# Antibody contacts on the helices and strands of a RelE/StbE toxin

This site asks an antibody to cover nonpolar and aromatic side chains while accommodating the charged groups beside them, several of them arginines. Shielding a nonpolar patch from water is favorable, but burying a charge without a partner is costly. The target is an addiction module toxin of the RelE/StbE family from an uncultured archaeon, and the binder is an antibody Fv.

Target sequence: MEYQIIWSIKAADQMRSFDRSVAKRIHEKVDQLYQNPERFVEKLVRYPYYRLRVGDYRVILDIKHESVRILILKVGHRSKIYER

Starting Fv: VH: EVQLVESGPALVKPTQTLTLTCSFSGFSLSTNNVAISWIRQPPGKALEWLALILQPEFENYITYSSSLKTRLTISKDTSKSQVVLTMTNMDPVDTATYYCAREVLAPYYFVYVADLWGRGTLVTVSS VL: QPVLTQPPSASGTPGQRVTISCSGSSSFDGKSPVSWYQQVPGTAPKLLIYGDDERPSGVPDRFSGSKSATSASLAISGLQSEDEADYYCAADTGSGGEYEVFGGGTKLTVL

Folding the sequences together gives this model.
């Protein structure tokens, strides 16, 4: 089962704010989610979302199993990703 | 095969609401990472972006020009392969060619780019 | 509000190389990816360059893009009469609610 990965406008904007090498690393790790995403992500306890760790960065995502889609909701440094 | 076609009135009176429809074929919005945007161009002037819609089920996937956001509404019906733009309170300065365009996410650059444009439709706002 | 400034016109003769510049205000600073669009008079725009320097499929390699910290350039080598058009740069500013800002356009004349 191969998932379609869809980047939100917010997440795309956040990716453009990072150093190019960091953005490339995050993108490569997110691309690995297209098969068996649950091998790589942690389910968040208090929210209906998942987290992917990439070094000091975190990717917040939603997995839509019925429509076979992964929605990349936001991305940021671990010290800032949980801020409003 | 792959195309977008704008439709709507050629003439609108001041204060009226403009409704434009973008009909597209040869691609699907339901299974792809693809958005539809609206851009306008007043005669002899520069292009001006108006709105973009990616996934109608999530509000974070819709954005509007900040100066026009109170006048604009964008919606899409993936079952009909259509996107609709509504612009309220039209004024003669809104006379322009209105384009719809397909936006695709450029890998590694994380920018949506308009890789396919409709032919445009001229809307004249006059008494 | 960010502004993308282009020269209003440019010219060259067939076979020459011409460049069209695009510079931002202080808020531009060269970080946002730049796209370039060609518009033949009476037609819709067409994407030439995205991500500063990438060509979509079907765009000849005589079109190239580059970007520095403060400006972007579109270069056209081996200039042909069919290249006579208006050229627009565009960039996502990210702030103020504007997803994409277009430059004022450059009218290229092939002599």

All structures and binding effects here are computed, not measured, and may be mistaken. Binder residues carry H: for the heavy chain or L: for the light chain, and target residues have no prefix. Numbering is sequential along each chain and follows no antibody scheme. Each variant is made from, and compared with, the parent sequence, meaning the best design up to that point.

## CDR-H3 around W7 and the neighboring loops

In silico, the variant carrying H:L52→F and H:L105→P has lower affinity than the parent sequence. H:L105 in CDR-H3 rests against the target's W7, while H:L52 in CDR-H2 has no lasting target contact. Proline may shorten the reach toward W7 and constrain the loop, but either substitution could be responsible. The variant cannot be placed reliably on the target, so its contacts are unknown, and the parent stays.

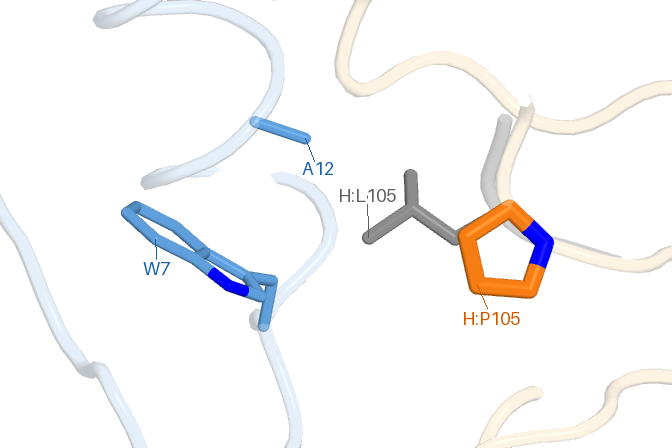
H:L105→P is overlaid on the parent's pose, with the old side chain in gray, the new one in orange, and target residues W7 and A12 in blue. In every panel, a dashed line is a polar contact in that particular model; only those that persist from model to model count as bonds in the text.

With H:N33→S, H:L105→M, H:F110→S and L:D92→S in place, predicted binding falls. In the parent, H:N33 in CDR-H1 touches I6, and H:L105 meets W7. H:F110 in CDR-H3 nestles among W7, A12, M15 and H27, its backbone hydrogen-bonded to R16, which also forms a salt bridge with L:D92 in CDR-L3. Serine supplies neither a ring nor a charge, but the new arrangement is uncertain and no single substitution can be blamed.

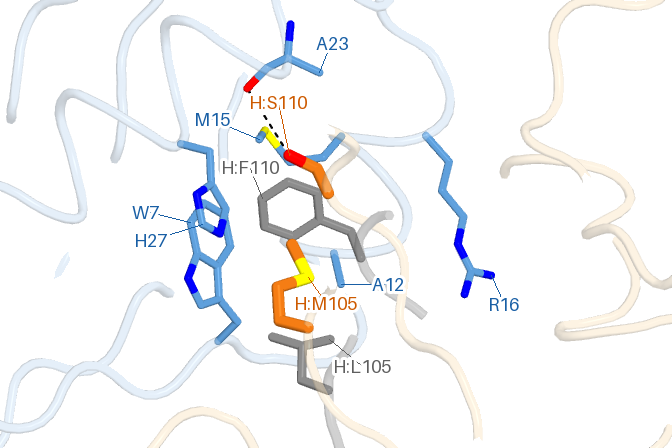
H:F110→S and H:L105→M are shown with target residues W7, A12, M15, R16, A23 and H27.

With H:Y112→V, the target is predicted to be engaged less well than by the parent sequence. This CDR-H3 tyrosine makes no persistent target contact, and the valine variant yields no dependable complex, so contacts do not explain the loss.

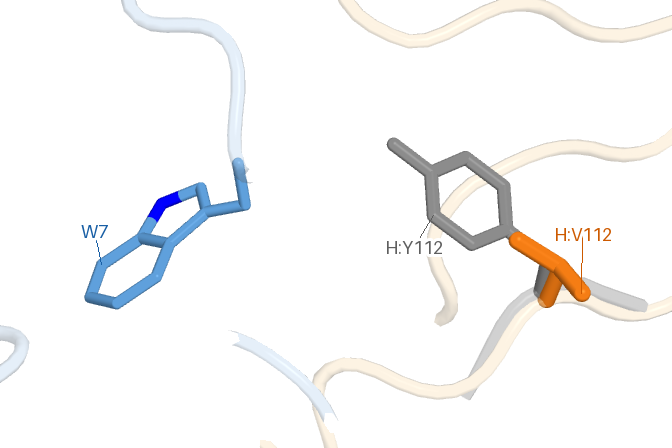
H:Y112→V is overlaid on the parent's pose, with target residue W7.

H:L105→Y is a computed regression from the parent sequence. It replaces the leucine against W7 with a longer, flatter side chain ending in a hydroxyl. Where the tyrosine settles is unclear, but since it is the only change, a compact aliphatic group seems to suit the space beside the indole better.

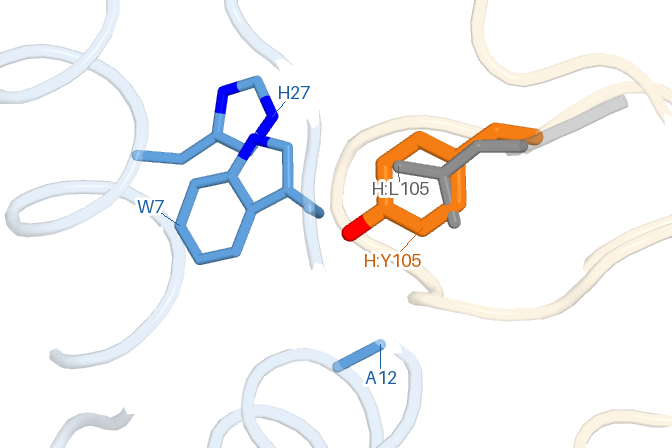
H:L105→Y is shown with target residues W7, A12 and H27.

Modelled affinity declines for the variant combining H:T31→S, H:Y61→H, H:F110→E and L:D92→Q. In the parent, the backbone of H:T31 in CDR-H1 hydrogen-bonds to Q4, and H:Y61 in CDR-H2 grazes I9. Glutamate introduces a charge where H:F110 meets a largely nonpolar patch, and glutamine removes the charge that pairs with R16. Both are plausible costs, though they cannot be separated and the variant's geometry is unresolved.

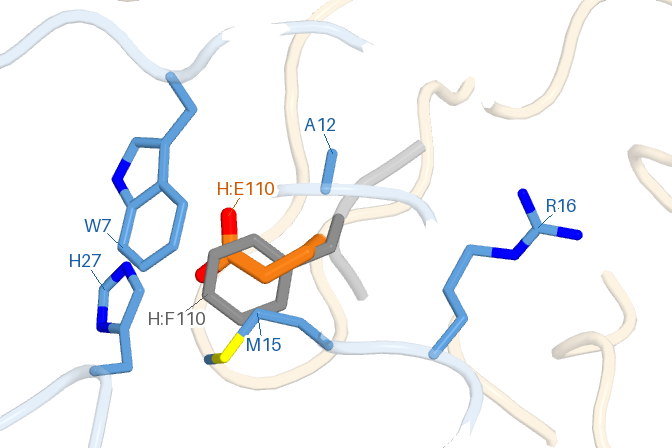
H:F110→E is shown with target residues W7, A12, M15, R16 and H27.

## CDR-H2 beside L71

With H:F58→H and H:F110→V in place, binding is predicted to fall. H:F58 in CDR-H2 lies against L71 on a target strand. Histidine makes that position more polar, while valine replaces the ring near W7 with a side chain that branches close to the backbone. No trustworthy structure emerges to show what either does.

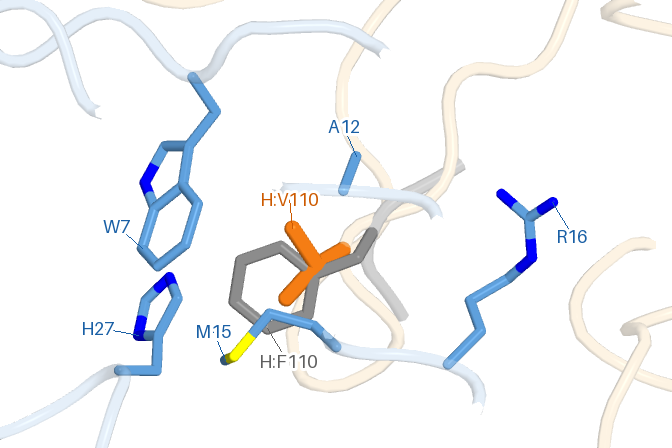
H:F110→V is shown with target residues W7, A12, M15, R16 and H27.

With H:F58→G, the modelled variant engages the target about as well as the parent sequence, which is retained. The L71 contact disappears and glycine forms no lasting replacement, so the ring appears dispensable here. This casts suspicion on H:F110→V in the preceding variant, although histidine could carry a cost that glycine does not.

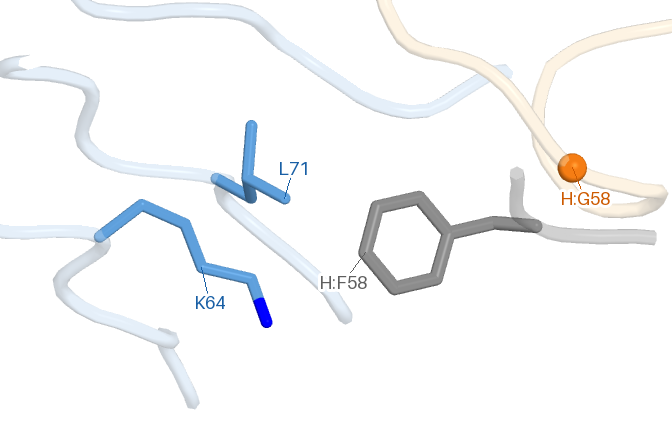
H:F58→G is shown with target residues K64 and L71.

## CDR-H3 along H27

H:Y108→P is a predicted step back from the parent sequence. The tyrosine leans on H27 in a target helix, whereas the proline's contacts cannot be established. Proline removes both a polar side chain and a backbone NH, and it restricts the loop's shape, any of which could matter.

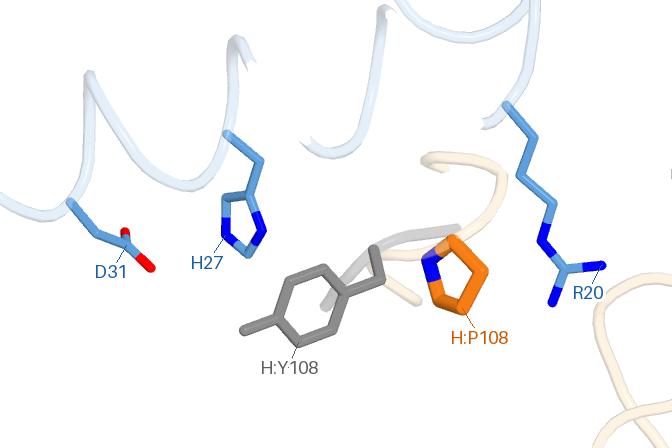
H:Y108→P is shown with target residues R20, H27 and D31.

In silico, the H:P107→L variant's affinity drops below that of the parent sequence. The proline only brushes H27, and the leucine variant has no well-defined placement. With so little direct contact at stake, proline's value may lie in holding the bend of CDR-H3.

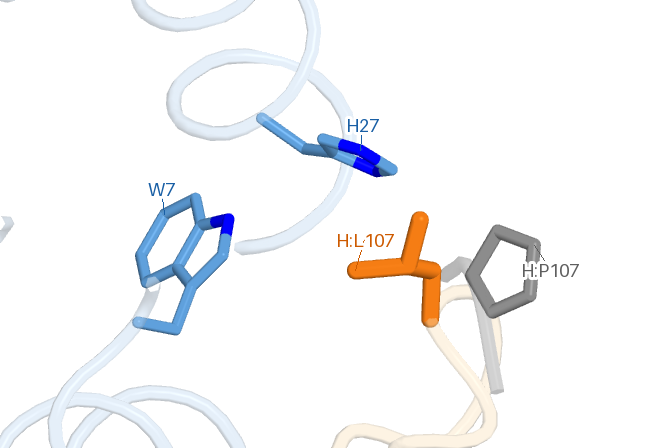
H:P107→L is shown with target residues W7 and H27.

## CDR-H1 and the base of CDR-H3

With H:N33→I in place, computed binding falls. Asparagine lies against I6, so a nonpolar replacement might look a natural match, yet the resulting complex is too uncertain to interpret. Strands can also present backbone hydrogen-bonding groups, and an amide may suit that setting better than a branched hydrocarbon.

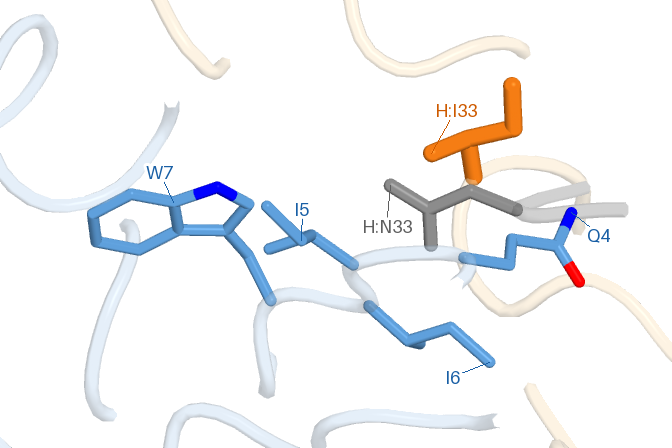
H:N33→I is overlaid on the parent's pose, with target residues Q4, I5, I6 and W7.

With H:Y112→I, the target is expected to be held less well than by the parent sequence, still the starting Fv. There is no stable tyrosine contact to lose and no reliable picture of the isoleucine. Both valine and isoleucine are β-branched and lack a ring, which suggests that tyrosine supports the loop from within the antibody.

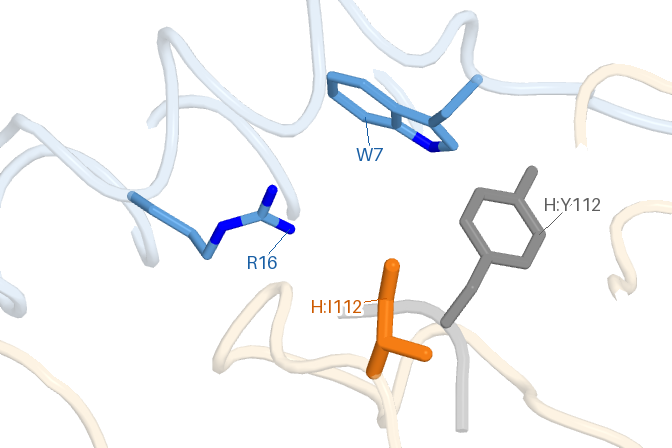
H:Y112→I is shown with target residues W7 and R16.

## The helical face from A12 to R20

H:Y109→F together with L:P33→K gives a large predicted improvement, and this variant becomes the parent sequence. Phenylalanine in CDR-H3 lies against R20 just as tyrosine does, and neither proline nor lysine at L:33 in CDR-L1 holds a steady target contact at this stage.

The new contacts arise elsewhere. L:K31 forms a salt bridge with D13 and rests against R16, and the backbone of H:S30 hydrogen-bonds to R69. Removing proline may let CDR-L1 bring L:K31 toward the acidic D13, but neither substitution is tested alone.

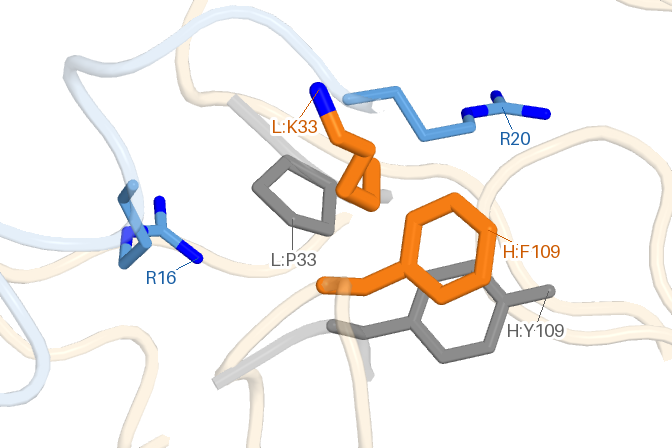
H:Y109→F and L:P33→K are shown with target residues R16 and R20.

In silico, affinity improves with H:P56→I, H:E57→D, H:F109→Y and H:F110→G, and all are carried forward. In CDR-H2, isoleucine reaches S8 and I9, where proline has no regular partner. Aspartate keeps the R69 salt bridge but gives up glutamate's packing against I6, R69 and L71. The restored tyrosine stays on R20. Glycine at H:110 loses the ring's packing and the backbone hydrogen bond to R16, and only skims A12, M15 and R16.

Around them, H:P107 settles against W7 and H27, and H:F58 against R69. The H:S30 bond to R69 is lost, as is the packing of H:N33 with I6 and of H:L54 with I9. Glycine may let CDR-H3 reshape so that proline covers part of the vacated surface, in a way that serine, glutamate and valine might not. Those variants have a different parent and other substitutions, however, and the gain here could equally come from H:I56.

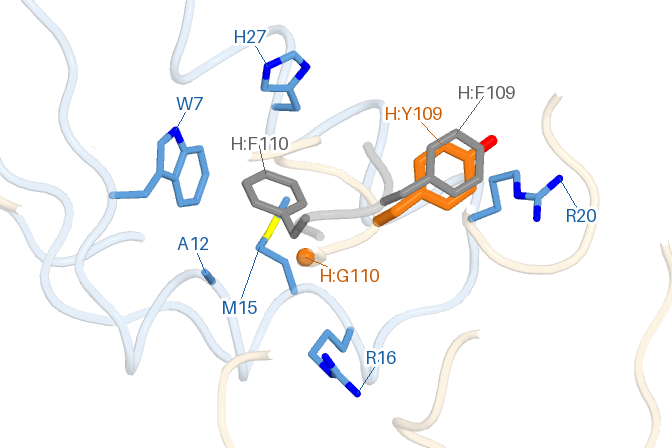
H:F110→G and H:F109→Y are shown with target residues W7, A12, M15, R16, R20 and H27.

## CDR-H1 at the W7 backbone

With H:N33→D in place, predicted binding falls sharply, and the parent is kept. In this parent, the asparagine lies against W7 and hydrogen-bonds to its backbone. Aspartate has nearly the same shape, but its side chain is charged and cannot donate a hydrogen bond. Although its placement is unresolved, a likely explanation is that the site needs the amide donor and tolerates a carboxylate poorly.

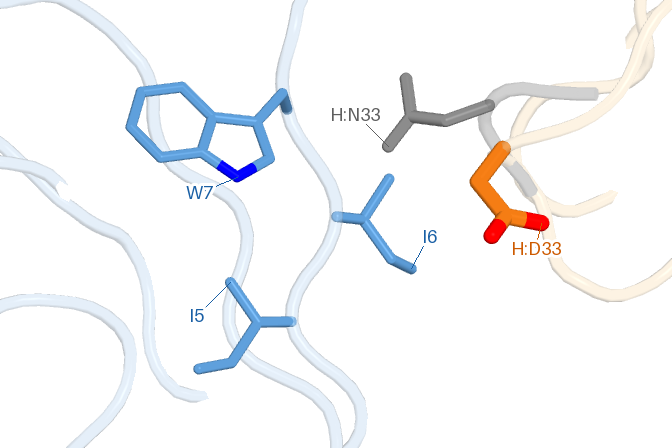
H:N33→D is overlaid on the parent's pose, with target residues I5, I6 and W7.

## The helix at A23, K24 and H27

With H:Y108→T, the target is predicted to be engaged better, and the variant becomes the parent sequence. Tyrosine lies across A23, K24 and H27. Threonine keeps the A23 and K24 contacts and makes a hydrogen bond to H27, while L:S95 in CDR-L3 gains contact with D13. A hydroxyl close to the backbone seems well placed for the imidazole. The earlier loss with proline therefore probably reflects something other than a need for an aromatic ring.

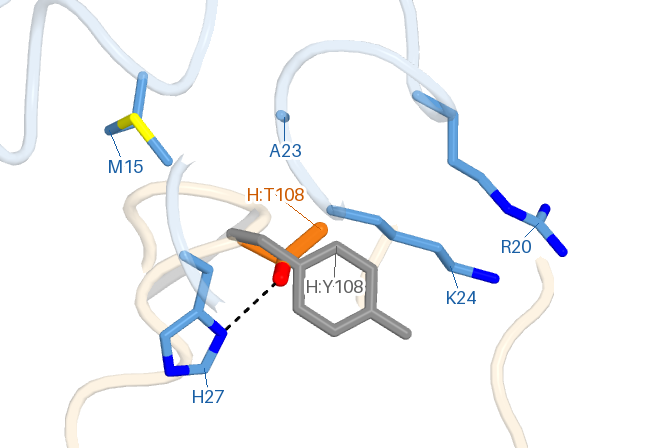
H:Y108→T is shown with target residues M15, R20, A23, K24 and H27.

## The strands and the charged rim

The combination of H:N33→G, H:D57→L, H:Y109→L and L:G97→F is a large computed regression from the parent sequence and is not kept. Glycine loses the packing and hydrogen bond to W7. Leucine at H:57 touches I6 and R69 but cannot form the salt bridge, while leucine at H:109 still meets R20. In CDR-L3, phenylalanine reaches I9, whereas glycine only grazes R16.

H:N32 trades its hydrogen bond to Q4 for bonds to the backbones of I5 and W7 and packing with I5. H:F58 leaves R69, and the salt bridge between L:K31 and D13 breaks. The added contacts apparently fail to make up for the lost charge pairs and amide, though each substitution's share is unknown.

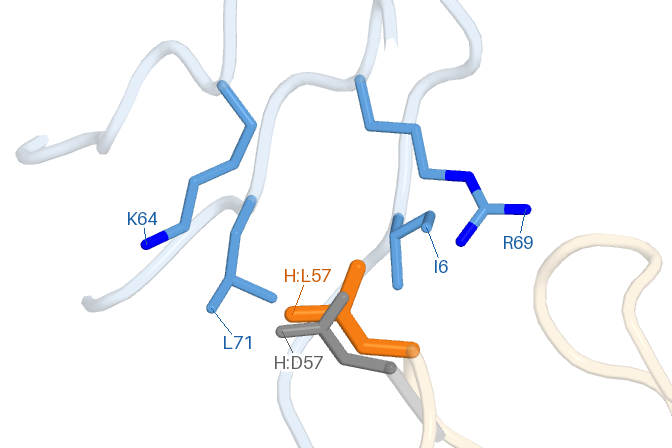
H:D57→L is shown with target residues I6, K64, R69 and L71.

## The whole interface

The best design overall carries H:P56→I, H:E57→D, H:Y108→T, H:F110→G and L:P33→K, with H:109 back at tyrosine. It is predicted to bind far better than the starting Fv, and its interface is modelled with confidence.

Final Fv: VH: EVQLVESGPALVKPTQTLTLTCSFSGFSLSTNNVAISWIRQPPGKALEWLALILQIDFENYITYSSSLKTRLTISKDTSKSQVVLTMTNMDPVDTATYYCAREVLAPTYGVYVADLWGRGTLVTVSS VL: QPVLTQPPSASGTPGQRVTISCSGSSSFDGKSKVSWYQQVPGTAPKLLIYGDDERPSGVPDRFSGSKSATSASLAISGLQSEDEADYYCAADTGSGGEYEVFGGGTKLTVL

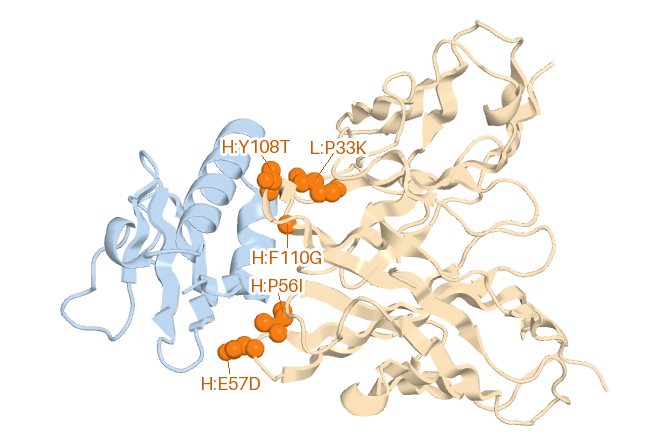
The final complex is shown with the target in pale blue, the binder in pale orange, and side chains that differ from the start as orange spheres.

Along the target's strands, the predictions favor an amide at H:33 for the W7 backbone, with H:N32 beside it on Q4 and I6. They favor moderately sized nonpolar groups nearby: H:L105 and H:P107 around W7, and H:I56, which joins H:Y61 at I9. On the helix, the short hydroxyl-bearing H:T108 suits H27.

At the rim, the favored design pairs charges: H:D57 with R69, L:D92 with R16, L:D53 with R20, and L:K31 with D13. L:K33 hydrogen-bonds to the R16 backbone in this complex, and either tyrosine or phenylalanine at H:109 can lie against R20. The ring at H:58 appears optional in the starting Fv, and glycine serves at H:110 alongside its accompanying substitutions.

The predictions argue against aspartate or isoleucine at H:33, tyrosine at H:105, leucine at H:107, proline at H:108, and valine or isoleucine in place of H:Y112. More tentatively, since the evidence comes from combined substitutions, they favor keeping the acidic partners of R16 and R69 over replacing them with neutral side chains.